The binder covers a stretch of helices, loops and strand on a 4'-phosphopantetheinyl transferase domain-containing protein from a Flavobacteriaceae bacterium. This surface mixes charged side chains, many of them lysines, with aromatic and aliphatic patches. Every structure and binding outcome here comes from computation, and nothing has been measured.

Target sequence: MPLITKFKYENFKLYLWDIQESEKELKRDIFSKSLNERLLKVKSEEFRKGILSVNQLIRAAKIDINDIYYSTNGAPNLKSGKNISISHSKNFSGIAISKHKIGIDIESFRKKILNISPKFLNQREKHAKKKIDLLTFIWTAKESIYKAFKIPGISFSKQIQIYNIDNNKRKAYGQLEYKNQLNTYEIYYLKLGQNYITIAHEKID

Starting binder, a 68-residue minibinder: MYDFDDLLALIDEHPLLFRDHVGGNYIIVFDLDDDEDVYAVRIQDPDGNVRDVPARDWDELEEIIAAL

A model of the two together, with the target as the first chain:
């Protein structure tokens, strides 16, 4: 039961797959020589299911596979000019598409994030310390912004600030400082069990 | 017992823990074993060369980063 969930947002599309199937079931109706060759190189069953579920999402979203190409860093692009971002974790995979800069990140809760938090927490985010739920959200928001921005070398702790978290609307904001310019992102999220699905979308003025 | 060569060959299959920019190097830290304190660091130097370095625990991870 894939639970292909299409969420409609004003300025972007989200396609989400709840990965509950076996690897055999996920392979149904998708195959290619290049996909099969990629899968043979992957040792982790969880990671193979992630790849397969993303391919199911591409099919469900009716994205022409020939429109997709990858940057040298592995990031997906569309020849049509729309922006695309892809993420998968153990339990979910997602595709986000917009005319504007967009990024998606999907992460489960893990205790190790407590030790990692000083590497990505901004000074104004110290209240999140020791709170795995909030740390996971802030991390996914910053990773989503990073993927949307597409310029490497960003210090999450110094250059990105997540703020105005509104749990009722499942929204927040992120601000990225780069070369003395402030770049604002609208953050949208879903909390499904112990997972965040977080989208950063370029703020439209 | 970890075979780090095998784990590093599969580094992209592991969860990304964080990114940083240290000493002109871009780094990505990966979680090599969800239940153990074992990590890998992908380091891209200012010239664009990439290497992957295992860390046997958090203290070694911090030492690797501090040396950049």
């Amino acid at each position: 039961m894939p639970l292909i969930t299409k969420f409609k947002y004003e300025n972007f599309k989200l396609y989400l797959w709840d990965i509950q199937e076996s690897e055999k079931e996920l392979k149904r109706d998708i195959f290619s020589k290049s996909l099969n060759e990629r899968l043979l190189k992957v040792k982790s069953e969880e990671f193979r299911k992630g790849i397969l579920s993303v391919n199911q999402l591409i099919r469900a979203a009716k994205i022409d596979i020939n429109d997709i190409y990858y940057s040298t860093n592995g990031a997906p692009n569309l020849k049509s000019g729309k922006n695309i971002s892809i993420s998968h974790s153990k339990n979910f995979s997602g595709i986000a598409i917009s005319k504007h800069k967009i990024g998606i990140d999907i992460e489960s809760f893990r205790k190790k994030i407590l030790n990692i938090s000083p590497k990505f927490l901004n000074q104004r985010e110290k209240h999140a310390k020791k709170k795995i739920d909030l740390l996971t959200f802030i991390w996914t928001a910053k990773e989503s912004i990073y993927k949307a921005f597409k310029i490497p070398g960003i210090s999450f702790s110094k250059q990105i600030q997540i703020y105005n978290i509104d749990n009722n609307k499942r929204k927040a904001y992120g601000q990225l400082e780069y070369k003395n310019q402030l770049n604002t992102y609208e953050i949208y999220y879903l909390k499904l069990g112990q997972n965040y699905i977080t989208i950063a979308h370029e703020k439209i003025d | 017992m970890y075979d780090f060569d095998d784990l590093l060959a599969l580094i992209d299959e592991h969860p990304l823990l964080f990114r940083d920019h240290v000493g002109g190097n871009y780094i990505i830290v990966f979680d090599l074993d969800d239940d153990e304190d074992v990590y890998a660091v992908r380091i891209q130097d200012p010239d664009g060369n990439v290497r992957d370095v295992p860390a046997r625990d958090w203290d070694e991870l911090e030492e690797i980063i501090a040396a950049l």

Each design makes one substitution in the template, meaning the best binder so far, and is compared with it.

Leu10, in the binder's first helix, rests against the target's Lys43. Does asparagine in place of Leu10 affect binding?

Prediction: It seems to, and binding improves. Asn10 still lies against Lys43, while binder Asp6 gains a salt bridge to that lysine and binder Glu13 settles against target Lys43 and Ser44. A smaller, polar side chain may let its neighbours approach this polar loop more closely. This design becomes the template.

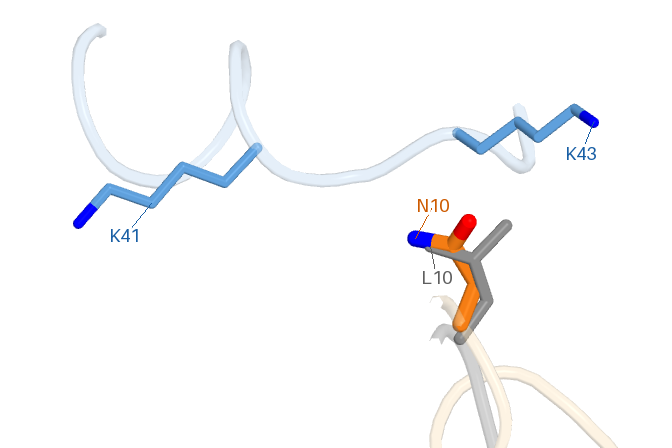
Asparagine in place of Leu10 near target Lys41 and Lys43, with the old side chain gray, the new one orange and target residues blue. Only one of the repeated predictions is pictured each time, with dashes for its possible hydrogen bonds; the text goes by what most predictions agree on, which may be fewer bonds.

Asp12, in the same helix, only grazes the target's Phe47. How does predicted affinity change with tyrosine in place of Asp12?

Prediction: It holds about steady. The tyrosine also just brushes Phe47, so the position probably lies too far out for its ring to help. The template keeps Asp12.

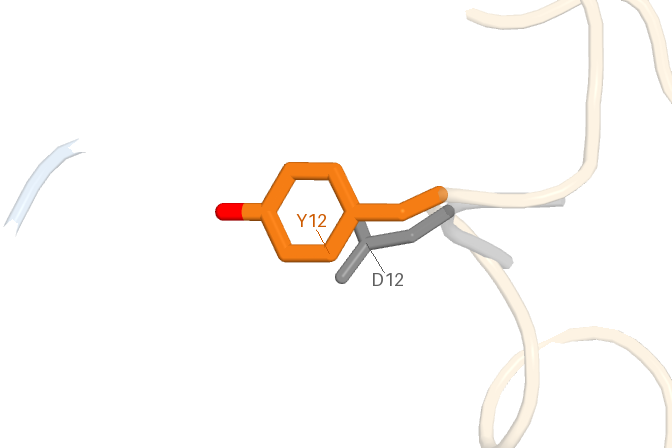
Tyrosine in place of Asp12, with no target residue near enough to draw.

Binder Asp6 now leans on target Lys43 and forms a salt bridge with it. How does binding shift, if at all, with glutamate in place of Asp6?

Prediction: It hardly shifts. Glu6 loses the packing but keeps the salt bridge, suggesting that either acid can serve here. Asp6 stays.

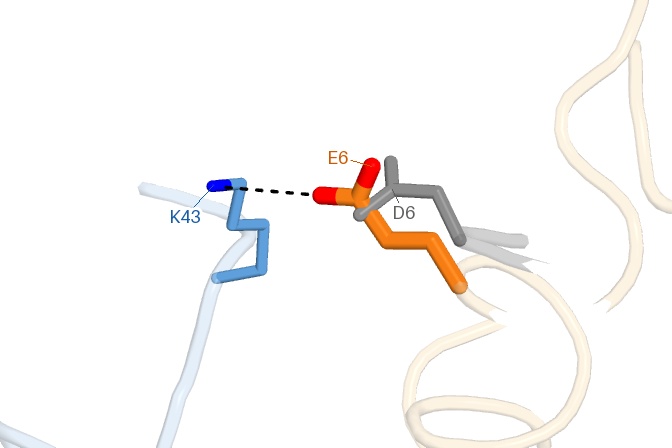
Glutamate in place of Asp6, beside target Lys43.

Val38 sits in a binder loop, at the edge of contact with target Lys112. With glutamine in place of Val38, is binding tightened or loosened?

Prediction: Much loosened, by the look of it. Gln38 makes no lasting contact with the target, but losing so faint a touch hardly explains the drop. Perhaps the branched valine helps shape the loop. Val38 stays.

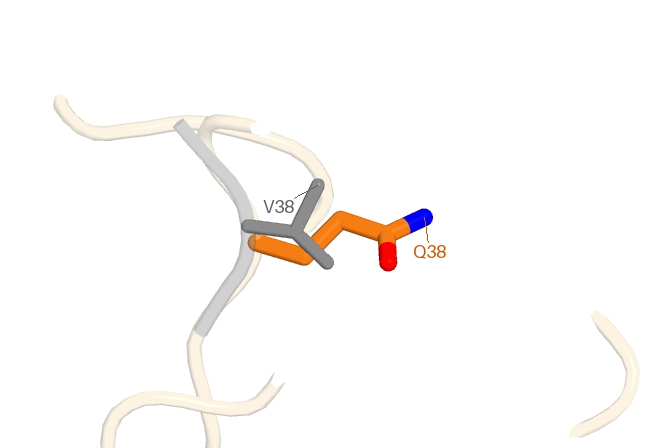
Glutamine in place of Val38, with no target residue within drawing range.

Glu13, in the binder's first helix, lies against target Val42, Lys43, Ser44 and Phe47 and hydrogen bonds to the backbone of Lys43 and Ser44. Does valine in place of Glu13 affect binding?

Prediction: It seems to, and binding weakens sharply. Val13 touches only Phe47, and binder Tyr26 loses contact with target Pro152. Valine is short and cannot accept hydrogen bonds from backbone amides, which likely costs the hold on this target loop. The template is unchanged.

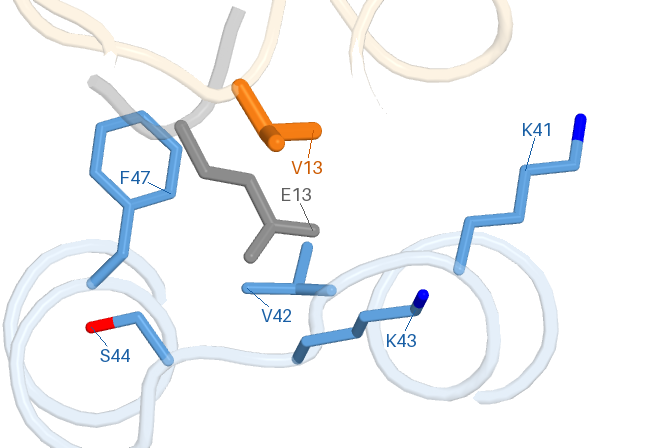
Valine in place of Glu13, with target Lys41, Val42, Lys43, Ser44 and Phe47.

Pro15, in the loop before the binder's first strand, makes only glancing contact with target Arg110. What happens to predicted affinity with arginine in place of Pro15?

Prediction: It rises. Arg15 forms a salt bridge with target Glu107, hydrogen bonds to the side chain and backbone of Ser108, and lies against Arg110. These new polar bonds apparently outweigh the closeness of two positive charges. This design becomes the template.

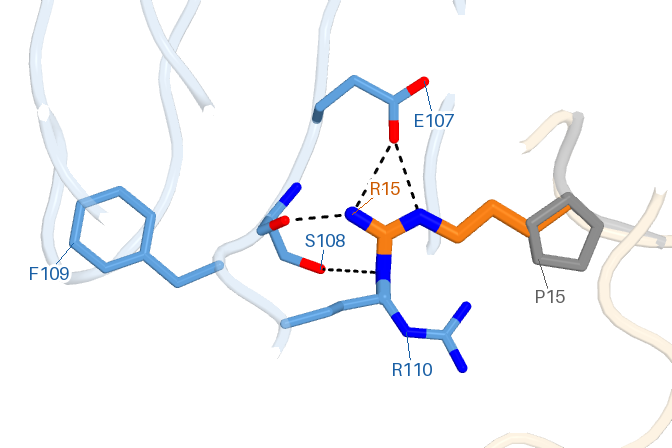
Arginine in place of Pro15, with target Glu107, Ser108, Phe109 and Arg110.

His21, on the binder's first strand, rests on target Gly153. Which way does binding shift, if at all, with phenylalanine in place of His21?

Prediction: It stays about where it was. Phe21 covers the same glycine, so either flat ring seems adequate. The template keeps His21.

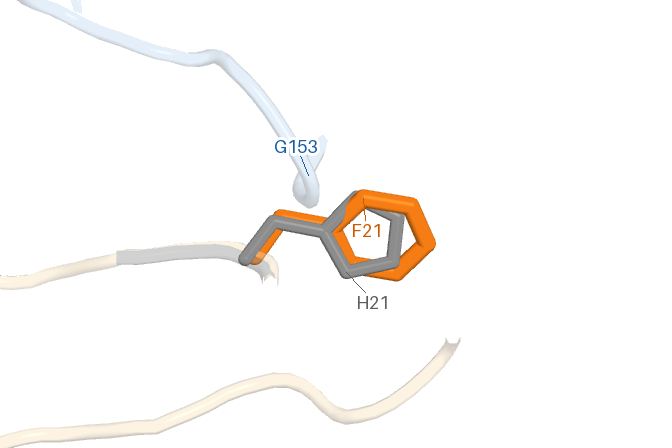
Phenylalanine in place of His21, next to target Gly153.

Binder Glu13 still contacts target Val42, Lys43, Ser44 and Phe47, with hydrogen bonds to the loop's backbone. With lysine in place of Glu13, is binding tightened or loosened?

Prediction: Greatly loosened, it appears. Lys13 reaches Val42 and Phe47 but loses the hydrogen bonds and brings its positive charge near target Arg38. Binder Asp34 also comes close to the like-charged target Glu46, and binder Tyr26 trades contact with target Pro152 for a hydrogen bond to Tyr146. Neither valine nor lysine has a side chain that accepts hydrogen bonds, a likely common cause. Glu13 stays.

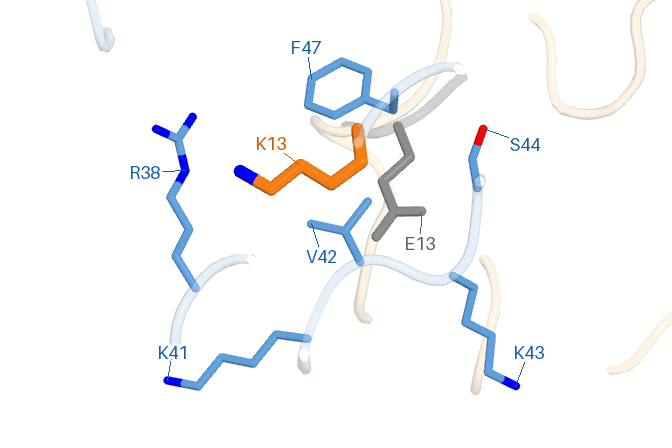
Lysine in place of Glu13, with target Arg38, Val42, Lys43, Ser44 and Phe47.

Asp31, on the binder's second strand, forms salt bridges with target Arg110 and Lys112 and packs against the lysine. Does glutamate in place of Asp31 affect binding?

Prediction: It seems to, and binding weakens greatly. Glu31 holds Lys112 but loses Arg110. The backbones of binder Asp33 and Glu36 lose their hydrogen bonds to Lys112, and binder Arg15 loses one to target Ser108. The extra methylene probably misplaces the charge in a closely fitted network. Asp31 stays.

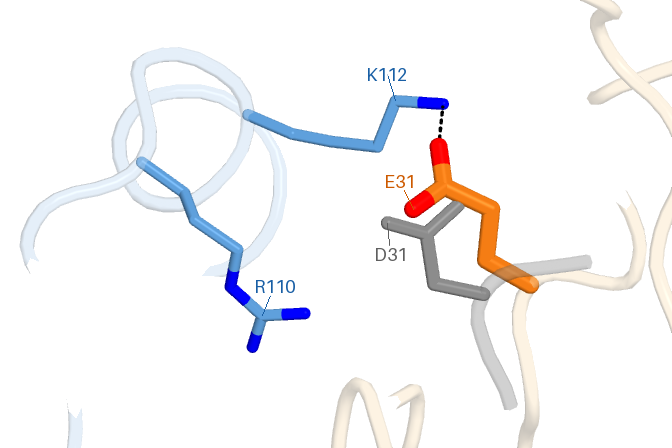
Glutamate in place of Asp31, with target Arg110 and Lys112.

Binder Arg15 engages target Glu107, Ser108 and Arg110. How does predicted affinity respond to leucine in place of Arg15?

Prediction: It falls steeply. Leu15 finds no stable partner, and binder Glu13 slips off target Ser44. Removing the repulsion from Arg110 apparently cannot repay the lost salt bridge and hydrogen bonds. Arg15 stays.

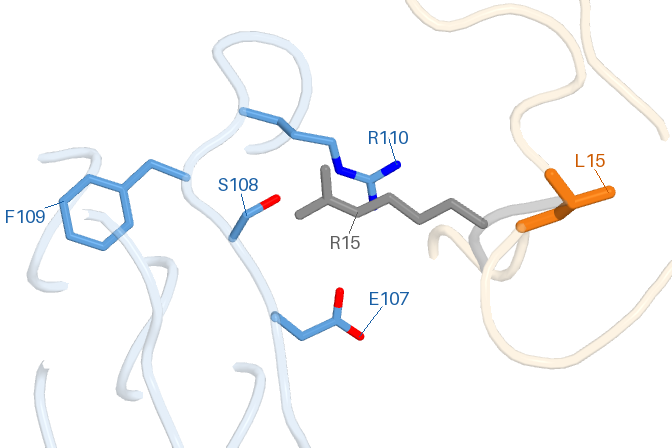
Leucine in place of Arg15, with target Glu107, Ser108, Phe109 and Arg110.

Phe18, on the binder's first strand, sits against target Ile116, Lys119 and Trp139. How does binding shift, if at all, with leucine in place of Phe18?

Prediction: It shifts strongly upward. Leu18 keeps Ile116 and Lys119 and exchanges Trp139 for Phe120. Binder Leu17 gains contact with target Arg110, and binder Arg19 forms a backbone-to-backbone hydrogen bond with target Phe156. The smaller side chain may let the strand seat better, although binder Glu13, His21 and Tyr26 give up packing on target Ser44, Gly153 and Pro152, respectively. This design becomes the template.

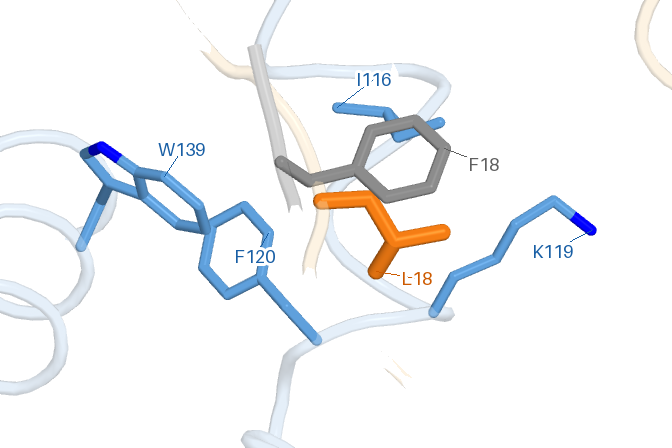
Leucine in place of Phe18, with target Ile116, Lys119, Phe120 and Trp139.

Next door, binder Leu17 nestles against target Arg110 and Ile116. With methionine in place of Leu17, is binding tightened or loosened?

Prediction: Much loosened, by the look of it. No reliable bound arrangement emerges, so there are no new contacts to interpret. The site may need leucine's branched shape, which the more flexible methionine lacks. Leu17 stays.

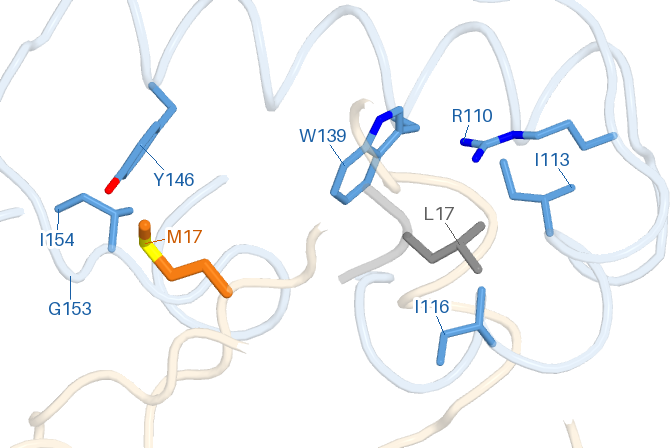
Methionine in place of Leu17, overlaid on the template's pose, with target Arg110, Ile113, Ile116, Trp139 and Tyr146.

Leu16, in the binder loop, touches target Trp139 and makes a backbone hydrogen bond to Arg110. Does proline in place of Leu16 affect binding?

Prediction: It doesn't appear to. Pro16 keeps Trp139 but loses the hydrogen bond. Binder Arg15 gives up its bond to target Ser108, eases away from the charge of Arg110 and touches Ser89, so gains and losses may cancel. The template keeps Leu16.

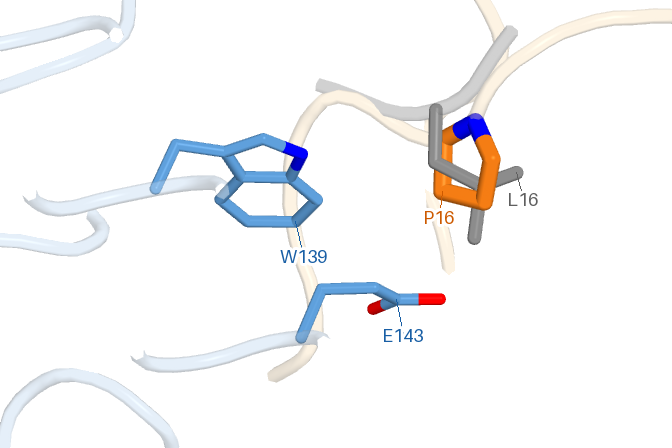
Proline in place of Leu16, with target Trp139 and Glu143.

In the template, binder Arg15 still pairs with target Glu107, bonds to Ser108 and lies along Arg110. What becomes of predicted affinity with valine in place of Arg15?

Prediction: It falls a long way. Val15 scarcely reaches Glu107 or Arg110, and the binder shifts position. Binder Glu13 loses its packing on target Lys43 and its bond to Ser44, and binder Leu16 loses its bond to Arg110. As with leucine and the original proline, a shorter nonpolar side chain seems unable to use this polar patch. Arg15 stays.

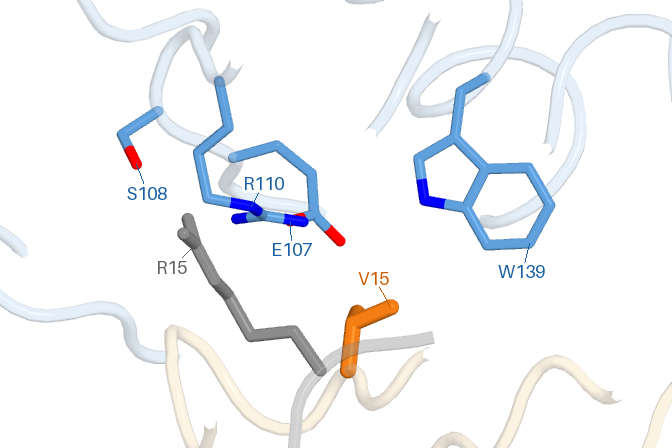
Valine in place of Arg15, with target Glu107, Ser108, Arg110 and Trp139.

Tyr39, on the binder's third strand, lies against target Lys112. How does binding shift, if at all, with glutamate in place of Tyr39?

Prediction: It shifts far downward. The binder cannot be placed on the target with any confidence, so the cause is uncertain. The ring may cradle the lysine or support the binder's fold in a way an acid cannot. Tyr39 stays.

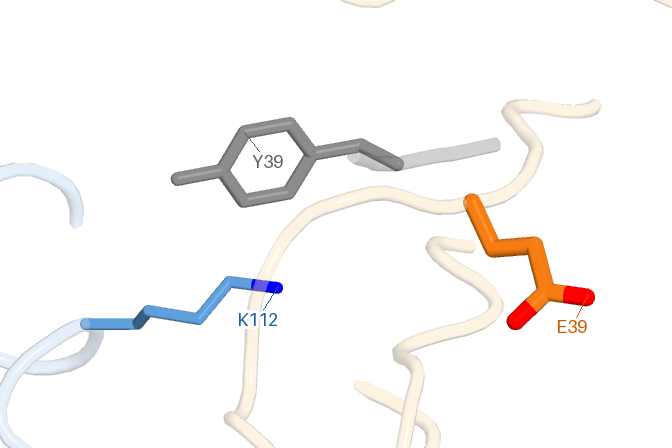
Glutamate in place of Tyr39, overlaid on the template's pose, beside target Lys112.

The best design overall carries asparagine in place of Leu10, arginine in place of Pro15 and leucine in place of Phe18. Its interface is modelled with confidence, and it is predicted to bind far better than the starting binder.

Final binder: MYDFDDLLANIDEHRLLLRDHVGGNYIIVFDLDDDEDVYAVRIQDPDGNVRDVPARDWDELEEIIAAL

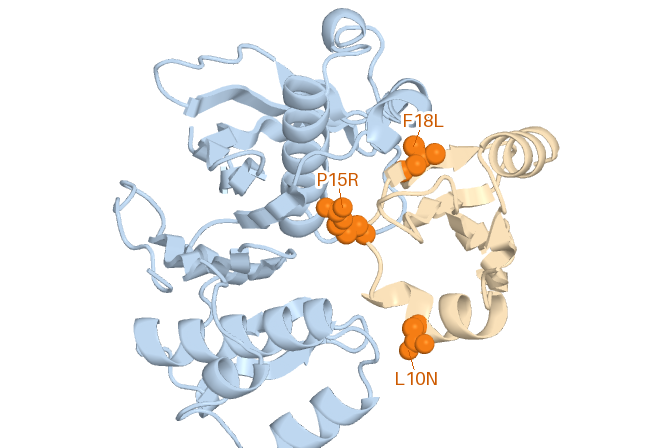
The whole final complex, with the target pale blue, the binder pale orange and the side chains that differ from the start as orange spheres.

For this target, the predictions favor a hydrophobic centre flanked by well-placed polar groups. Binder positions 17 and 18 both do best with leucine, covering target Ile116 and, from position 18, Phe120. Position 13 favors glutamate for the backbone of target Lys43 and Ser44, with asparagine at 10 and either acid at 6 beside Lys43. Position 15 favors arginine to reach target Glu107 and Ser108. Around target Lys112, the predictions favor the short aspartate at 31, valine at 38 and tyrosine at 39. Binder Arg19 and Glu62 also form modelled salt bridges to target Glu143 and Lys119, though neither is varied here.

Positions 12, 16 and 21 tolerate the substitutions tried. The predictions argue against valine or lysine at 13, nonpolar side chains at 15, methionine at 17, the bulkier phenylalanine at 18, glutamine at 38, and glutamate at 31 or 39, even with a target lysine close by.